Shaping a minibinder against a Reichenbachiella endonuclease

A histidine on one strand of an endonuclease from Reichenbachiella sp. 5M10 meets our starting binder in two ways: its backbone pairs with a binder strand, while its side chain contacts a binder helix.

The target sequence, possibly one domain of the protein, is: MTLGYRILARNYRYKRAEIDMIVSTEDLLLFVEVKYRKSERYGHPEAFVSPNQQSLILSAAAHYLEETRWPKAIRFDVFSVNAENKITHFEDAFH

The 91-residue minibinder starts as: QKEIVIDENVPKEEIDLIIIVVYSMIADEIEDLKKAKEEEEGEEGEEEEEIEEKIKELQELAEKLKKLMDSGDKSYEKVMEIFKEFVKIIQ

Predicted complex (target, then binder):
Amino acid sequence: MTLGYRILARNYRYKRAEIDMIVSTEDLLLFVEVKYRKSERYGHPEAFVSPNQQSLILSAAAHYLEETRWPKAIRFDVFSVNAENKITHFEDAFH
Amino acid sequence: QKEIVIDENVPKEEIDLIIIVVYSMIADEIEDLKKAKEEEEGEEGEEEEEIEEKIKELQELAEKLKKLMDSGDKSYEKVMEIFKEFVKIIQ
Repeated sequence: MTLGYRILARNYRYKRAEIDMIVSTEDLLLFVEVKYRKSERYGHPEAFVSPNQQSLILSAAAHYLEETRWPKAIRFDVFSVNAENKITHFEDAFH
Repeated sequence: QKEIVIDENVPKEEIDLIIIVVYSMIADEIEDLKKAKEEEEGEEGEEEEEIEEKIKELQELAEKLKKLMDSGDKSYEKVMEIFKEFVKIIQ
């Protein structure tokens, strides 16, 4: 393996919630949301994840953690893609 | 909360994560196109061929990204070149 990260799931669904990506290092599990900005969205373009969406992601993450019994640190990150297709990473965006 | 500016100076760990994100975006589009192909079966053979060609282009792009993942020459510029090609294919 030449990457420091493993892809554990893509488009993980639990009830009405979906997590775009779940990845891990040896010591950290990341729940990742990718926000596309090509069509101009409400709010700040770089990091906006609504409180409702945050709640849904948190519930899906809790379900994933229950299933897998992940014993180490977790984090929620956001990647933003703007109208010029530039990628920005917001580390520890919510919790 | 930390905003990481993604440019040619990002550390290699960040490049790895960006590669994974772009790979997932490509994989999602391939899955969407395969679903669209199934919905179009029996209606128009030429549109199915166009969808198949996009799928092949995206699969080749995903292979480029996998080779980049395995190389010691991972760079912001190379990842972003692949991302630009992805955007062009899906337009």

All structures and outcomes here come from a model's predictions, and none is measured. The binder's strand runs alongside that histidine, target His89, while its first helix covers a hydrophobic patch that includes target Tyr5, Met21 and Phe79. Each variant is made from the current lead and compared with it, and edits always name binder residues.

The first variant is p.Glu3Ile, in the strand, where glutamate rests against target Thr88 and Phe90. The predicted advantage goes to the variant, which becomes the current lead. Isoleucine keeps only the Phe90 contact, but binder Ile6 gains a backbone hydrogen bond to target Ile87, and binder Asp16 and Val21 reach target Tyr5 and Val34, respectively. A beta-branched, hydrophobic residue probably suits both the strand and its aromatic neighbor.

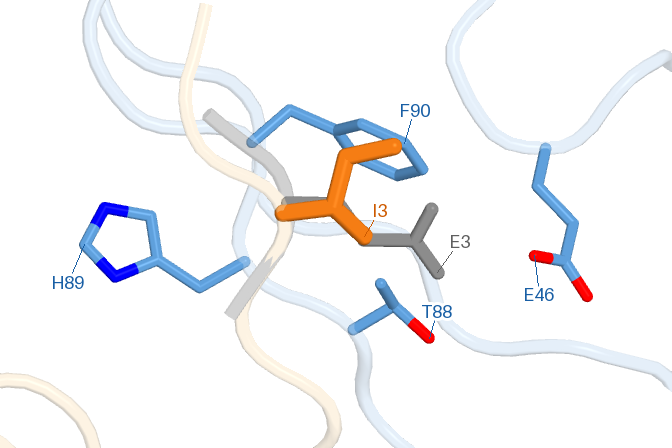
The p.Glu3Ile edit, with the old side chain gray, the new one orange, and target Thr88, His89 and Phe90 blue. Here and below, any dashes link polar atoms that lie close in one sampled model; a bond that most other predictions lack is treated as absent in the text.

Next door, p.Lys2Glu reverses the charge of a residue that lies against target Glu91 and pairs with its backbone. The edit seems not to matter for predicted binding. It brings like charges together, but the backbone hydrogen bond survives, which may explain the tolerance.

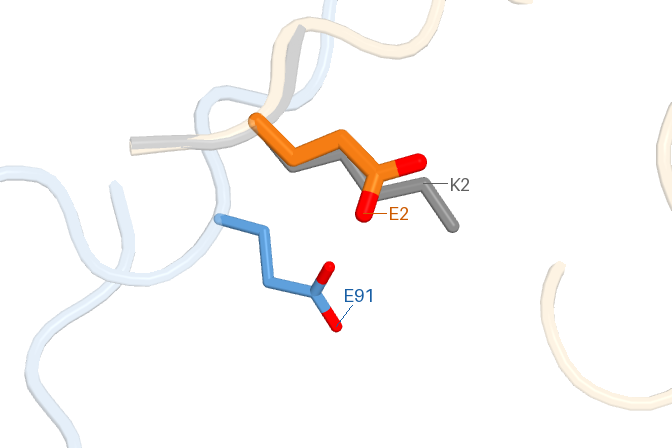
The p.Lys2Glu edit beside target Glu91.

In the first helix, p.Leu17Ile reshapes a side chain touching target Tyr5, Leu30 and Phe79. The variant is expected to engage the target about as well as the current lead. Isoleucine loses Leu30 but keeps the aromatic partners, which apparently suffice.

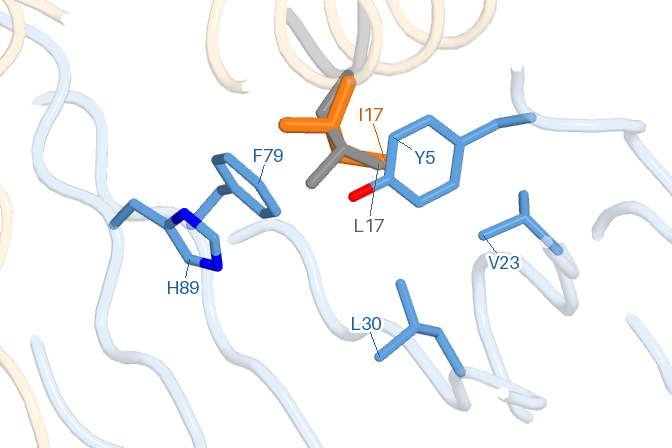
The p.Leu17Ile edit with target Tyr5, Leu30 and Phe79.

Farther along that helix, p.Ser24Tyr replaces a small residue that touches target Met21. Computed binding favors the variant, and it takes over as the current lead. Tyrosine lies against target Arg10, Asp20, Met21 and Val34 and hydrogen-bonds to Asn11 and Asp20. Its ring likely fills space that serine leaves open, while its hydroxyl reaches polar partners. There is a cost: binder Ile20 loses target Met21, and binder Asp28 loses its links to target Arg10 and Asn11.

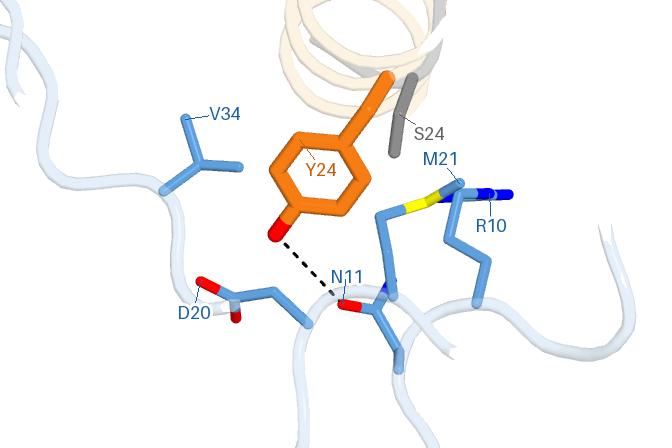
The p.Ser24Tyr edit among target Arg10, Asn11, Asp20, Met21 and Val34.

The edit p.Ile18Val trims a first-helix residue that only grazes target Ile87. In the model, it seems to make no difference to binding. Valine brushes target Phe79 and Ile87, so one marginal contact appears to replace another.

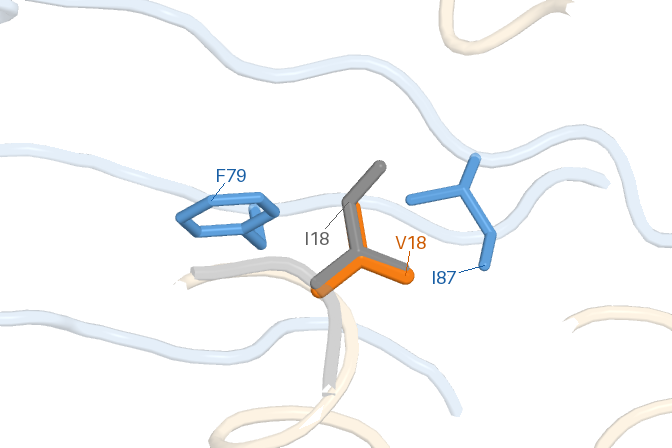
The p.Ile18Val edit near target Phe79 and Ile87.

One variant combines p.Lys2Tyr, p.Ile6Met, p.Glu31Ser and p.Asp70Tyr. Binder Lys2 pairs with target Glu91, and Ile6, in the loop after the strand, with target Ile87. In the helices, binder Glu31 forms a salt bridge with target Arg10, and Asp70 skims target Thr2. The target is predicted to be engaged worse than by the current lead. Met6 touches target Ile87, Thr88 and His89 but loses the backbone hydrogen bond, Tyr2 keeps only its backbone bond, and Ser31 and Tyr70 make no lasting contact. Shorter strand pairing or the missing salt bridge could be responsible, but neither is isolated.

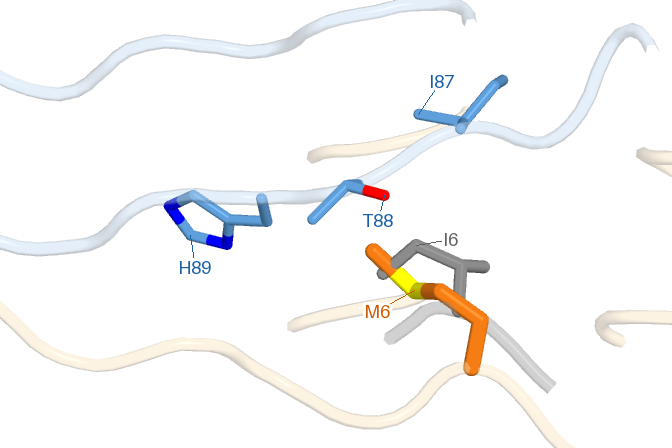
The p.Ile6Met edit with target Ile87, Thr88 and His89.

Another combines p.Lys2Gln, p.Ile4Gln, p.Glu13Val and p.Lys74Phe. Binder Lys2 and Ile4 pair with and lean on target Glu91 and His89, respectively. Binder Glu13 grazes target Tyr5, and Lys74, in a loop, hydrogen-bonds to the backbone of target Thr2. The predicted advantage goes to the current lead by a wide margin. The glutamines preserve the backbone pairing, though Gln4 no longer leans on the histidine, and Val13 stays marginal. Phe74 touches Thr2, but its side chain cannot donate a hydrogen bond. That loss may contribute, although no single edit can be blamed.

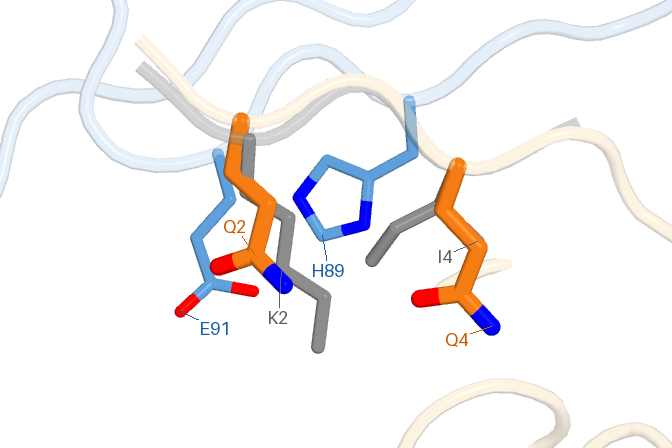
The p.Lys2Gln and p.Ile4Gln edits beside target His89 and Glu91.

The edit p.Lys12Arg changes a first-helix residue with no stable partner on the target. It appears neutral for modelled binding. Arginine keeps the charge and likewise finds no partner.

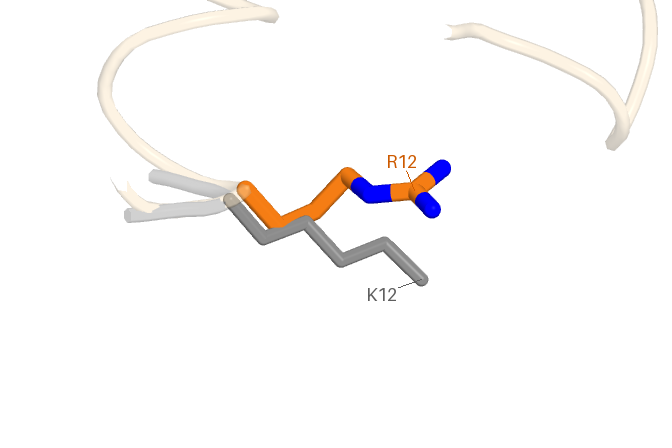
The p.Lys12Arg edit, with no target residue close enough to draw.

Now p.Lys2Arg, p.Ile3Glu, p.Glu14Arg and p.Tyr24Asn arrive together. The old residues contact, in order, target Glu91, Phe90, His89 and the patch around Asp20 and Met21. With these edits, computed engagement is worse than with the current lead. Both arginines form salt bridges with target Glu91, and Arg14 still hydrogen-bonds to His89 but stops resting against it. Glu3 regains target Thr88. Asn24 contacts target Arg10 and Met21 but loses Asn11, Asp20 and Val34. Giving up two earlier gains plausibly outweighs the new salt bridges, though the effects cannot be separated.

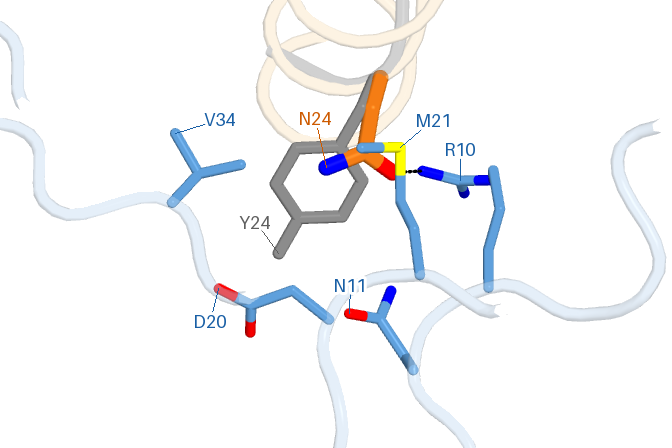
The p.Tyr24Asn edit among target Arg10, Asn11, Asp20, Met21 and Val34.

In the third helix, p.Ile90Val shortens a residue that has no consistent target contact in the current lead. The prediction is a tie. Valine has none either, so the missing methyl group probably costs little.

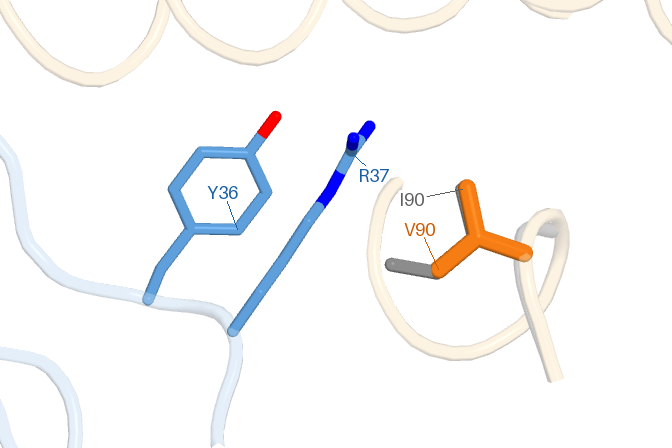
The p.Ile90Val edit near target Tyr36 and Arg37.

Back in the first helix, p.Val21Ile enlarges a residue nestled against target Val34 and Phe79. Predicted binding seems indifferent. Isoleucine touches the same partners, suggesting that the extra bulk fits without adding anything useful.

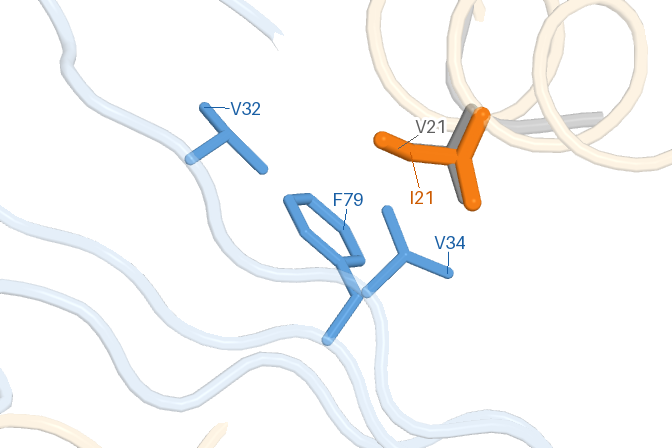
The p.Val21Ile edit with target Val32, Val34 and Phe79.

The edit p.Glu14Asn alters the first-helix glutamate that hydrogen-bonds to target His89 and lies against it. The variant is modelled as engaging the target less well than the current lead. Asparagine hardly reaches the histidine, and the hydrogen bond disappears. It is probably too short, and the lost charge may also matter.

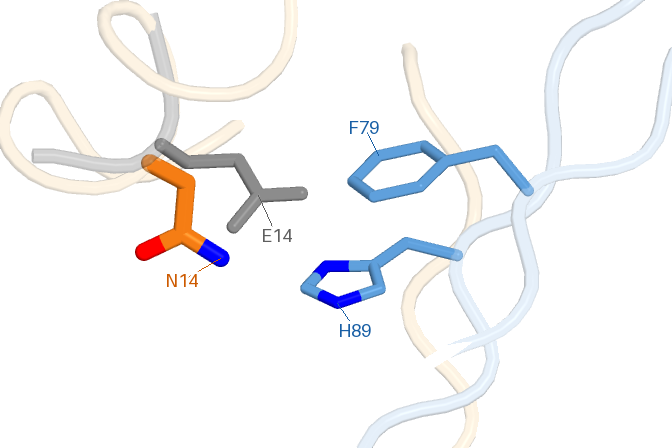
The p.Glu14Asn edit with target Phe79 and His89.

In the loop before the third helix, p.Ser75Asn replaces a serine with no regular target contact. Neither design has a predicted advantage. Asparagine also stays out of the interface, which likely explains the tie.

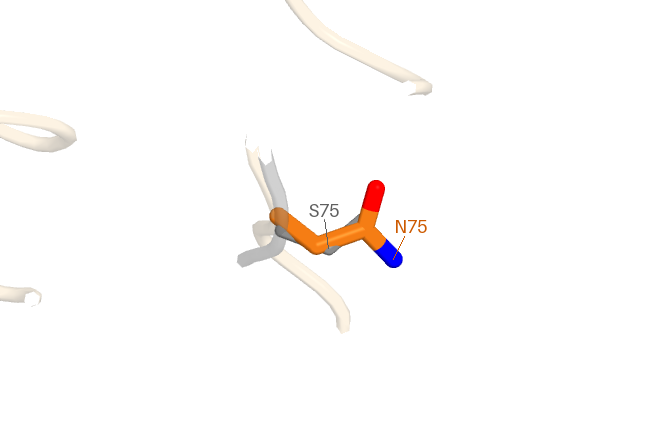
The p.Ser75Asn edit, with no target residue near enough to show.

The next variant carries p.Gln1Pro, p.Val22Ile, p.Glu46Leu and p.Val87Met. Binder Gln1 lightly brushes target Phe90 through Ala93, binder Val22 and Glu46 have no firm target contacts, and Val87, in the third helix, touches target Asn85. The set seems to help predicted binding, and all four edits enter the current lead. Met87 reaches target Val81 as well as Asn85, while Pro1 stays peripheral and Ile22 and Leu46 remain unengaged. Binder Ile18 settles onto target Phe79 and Ile87, and binder Ile20 regains target Met21, though binder Met25 loses target Val81. Methionine's longer reach is a plausible contributor, but the credit belongs to the group.

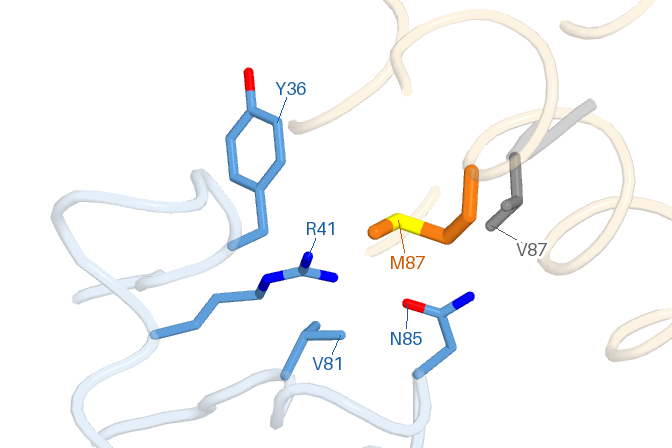
The p.Val87Met edit with target Tyr36, Arg41, Val81 and Asn85.

The edit p.Glu13Asn removes a first-helix charge at the fringe of target Tyr5. Expected engagement matches that of the current lead. Asparagine skims the same ring, suggesting that the charge contributes little.

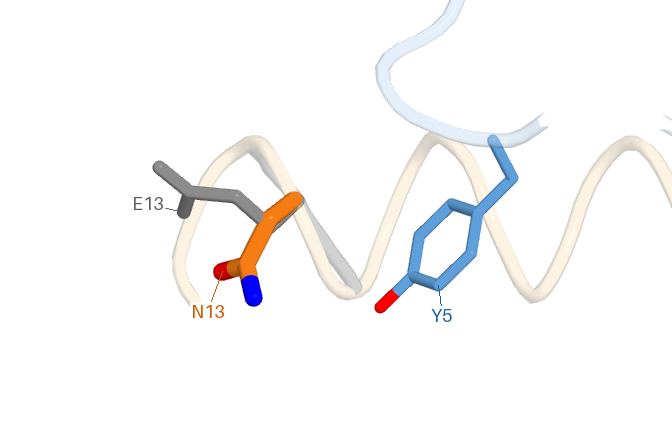
The p.Glu13Asn edit near target Tyr5.

Tried alone, p.Ile4Gln changes the strand residue that pairs with target His89 and leans against it. The computed result is a tie. Glutamine keeps the backbone hydrogen bond but loses the packing, while binder Ile18 loses target Phe79 and Ile87, and binder Met25 regains target Val81. The backbone seems to matter more than the side chain here, so this edit alone is unlikely to explain the earlier large drop, although the background has since changed.

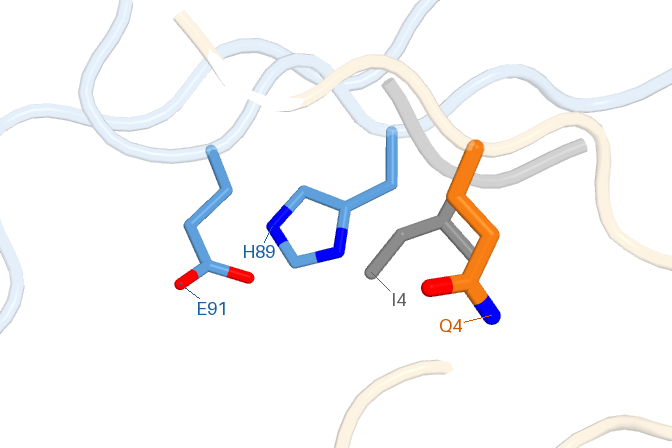
The p.Ile4Gln edit beside target His89 and Glu91.

In the first helix, p.Asp16Ser shrinks a residue that contacts target Leu3 and Tyr5 and hydrogen-bonds to the backbone of Gly4. It seems to leave predicted binding about the same. Serine keeps the packing without the hydrogen bond, and binder Ile19 replaces Ile20 against target Leu3. That bond appears dispensable.

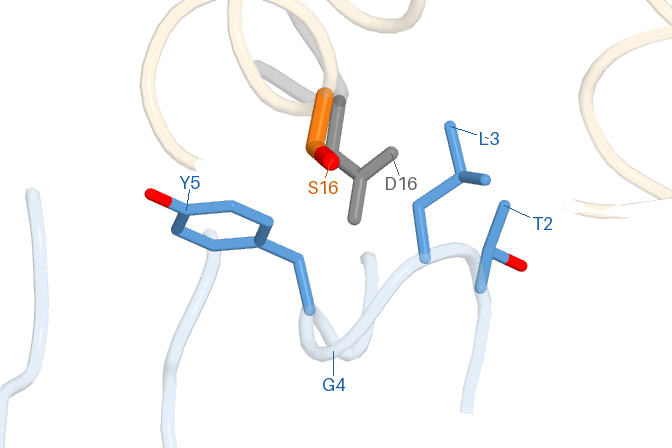
The p.Asp16Ser edit with target Thr2, Leu3, Gly4 and Tyr5.

The best design overall carries p.Gln1Pro, p.Glu3Ile, p.Val22Ile, p.Ser24Tyr, p.Glu46Leu and p.Val87Met. It is predicted to bind far better than the starting design, with a confidently modelled interface.

Its sequence is: PKIIVIDENVPKEEIDLIIIVIYYMIADEIEDLKKAKEEEEGEEGLEEEEIEEKIKELQELAEKLKKLMDSGDKSYEKVMEIFKEFMKIIQ

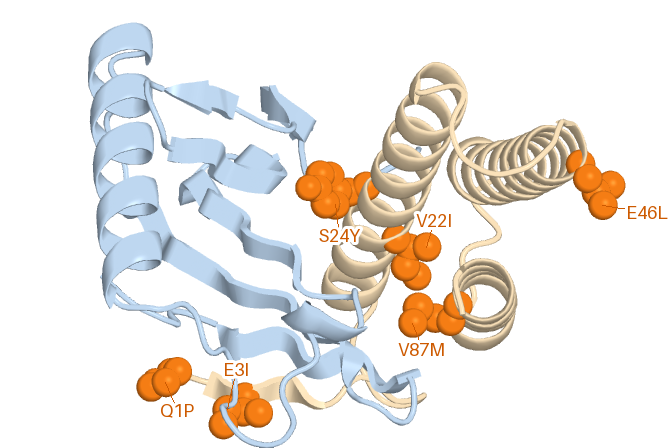
The final complex, with the target pale blue, the binder pale orange, and side chains that differ from the start as orange spheres.

Against this target, the predictions favor a binder whose backbone at positions 2, 4 and 6 pairs with target Glu91, His89 and Ile87, with a hydrophobic isoleucine at position 3 against target Phe90. In the first helix, they favor a glutamate at 14 that reaches target His89, aliphatic residues at 17, 18, 20 and 21 over the hydrophobic patch, and a tyrosine at 24 that combines packing with hydrogen bonds to target Asn11 and Asp20.

The best model also sets hydrophobic binder Met80, Phe83 and Met87 against the surface formed by target Val81, Asn85 and Ile87, and acidic binder Asp28, Glu29 and Asp32 around target Arg37, though none of these is tested alone. Single conservative swaps and peripheral edits change little in the predictions. What they discourage is shortening position 14 to asparagine and, less certainly because the edits come in groups, giving up binder Tyr24, the backbone pairing at Ile6, or the hydrogen bond from binder Lys74 to target Thr2.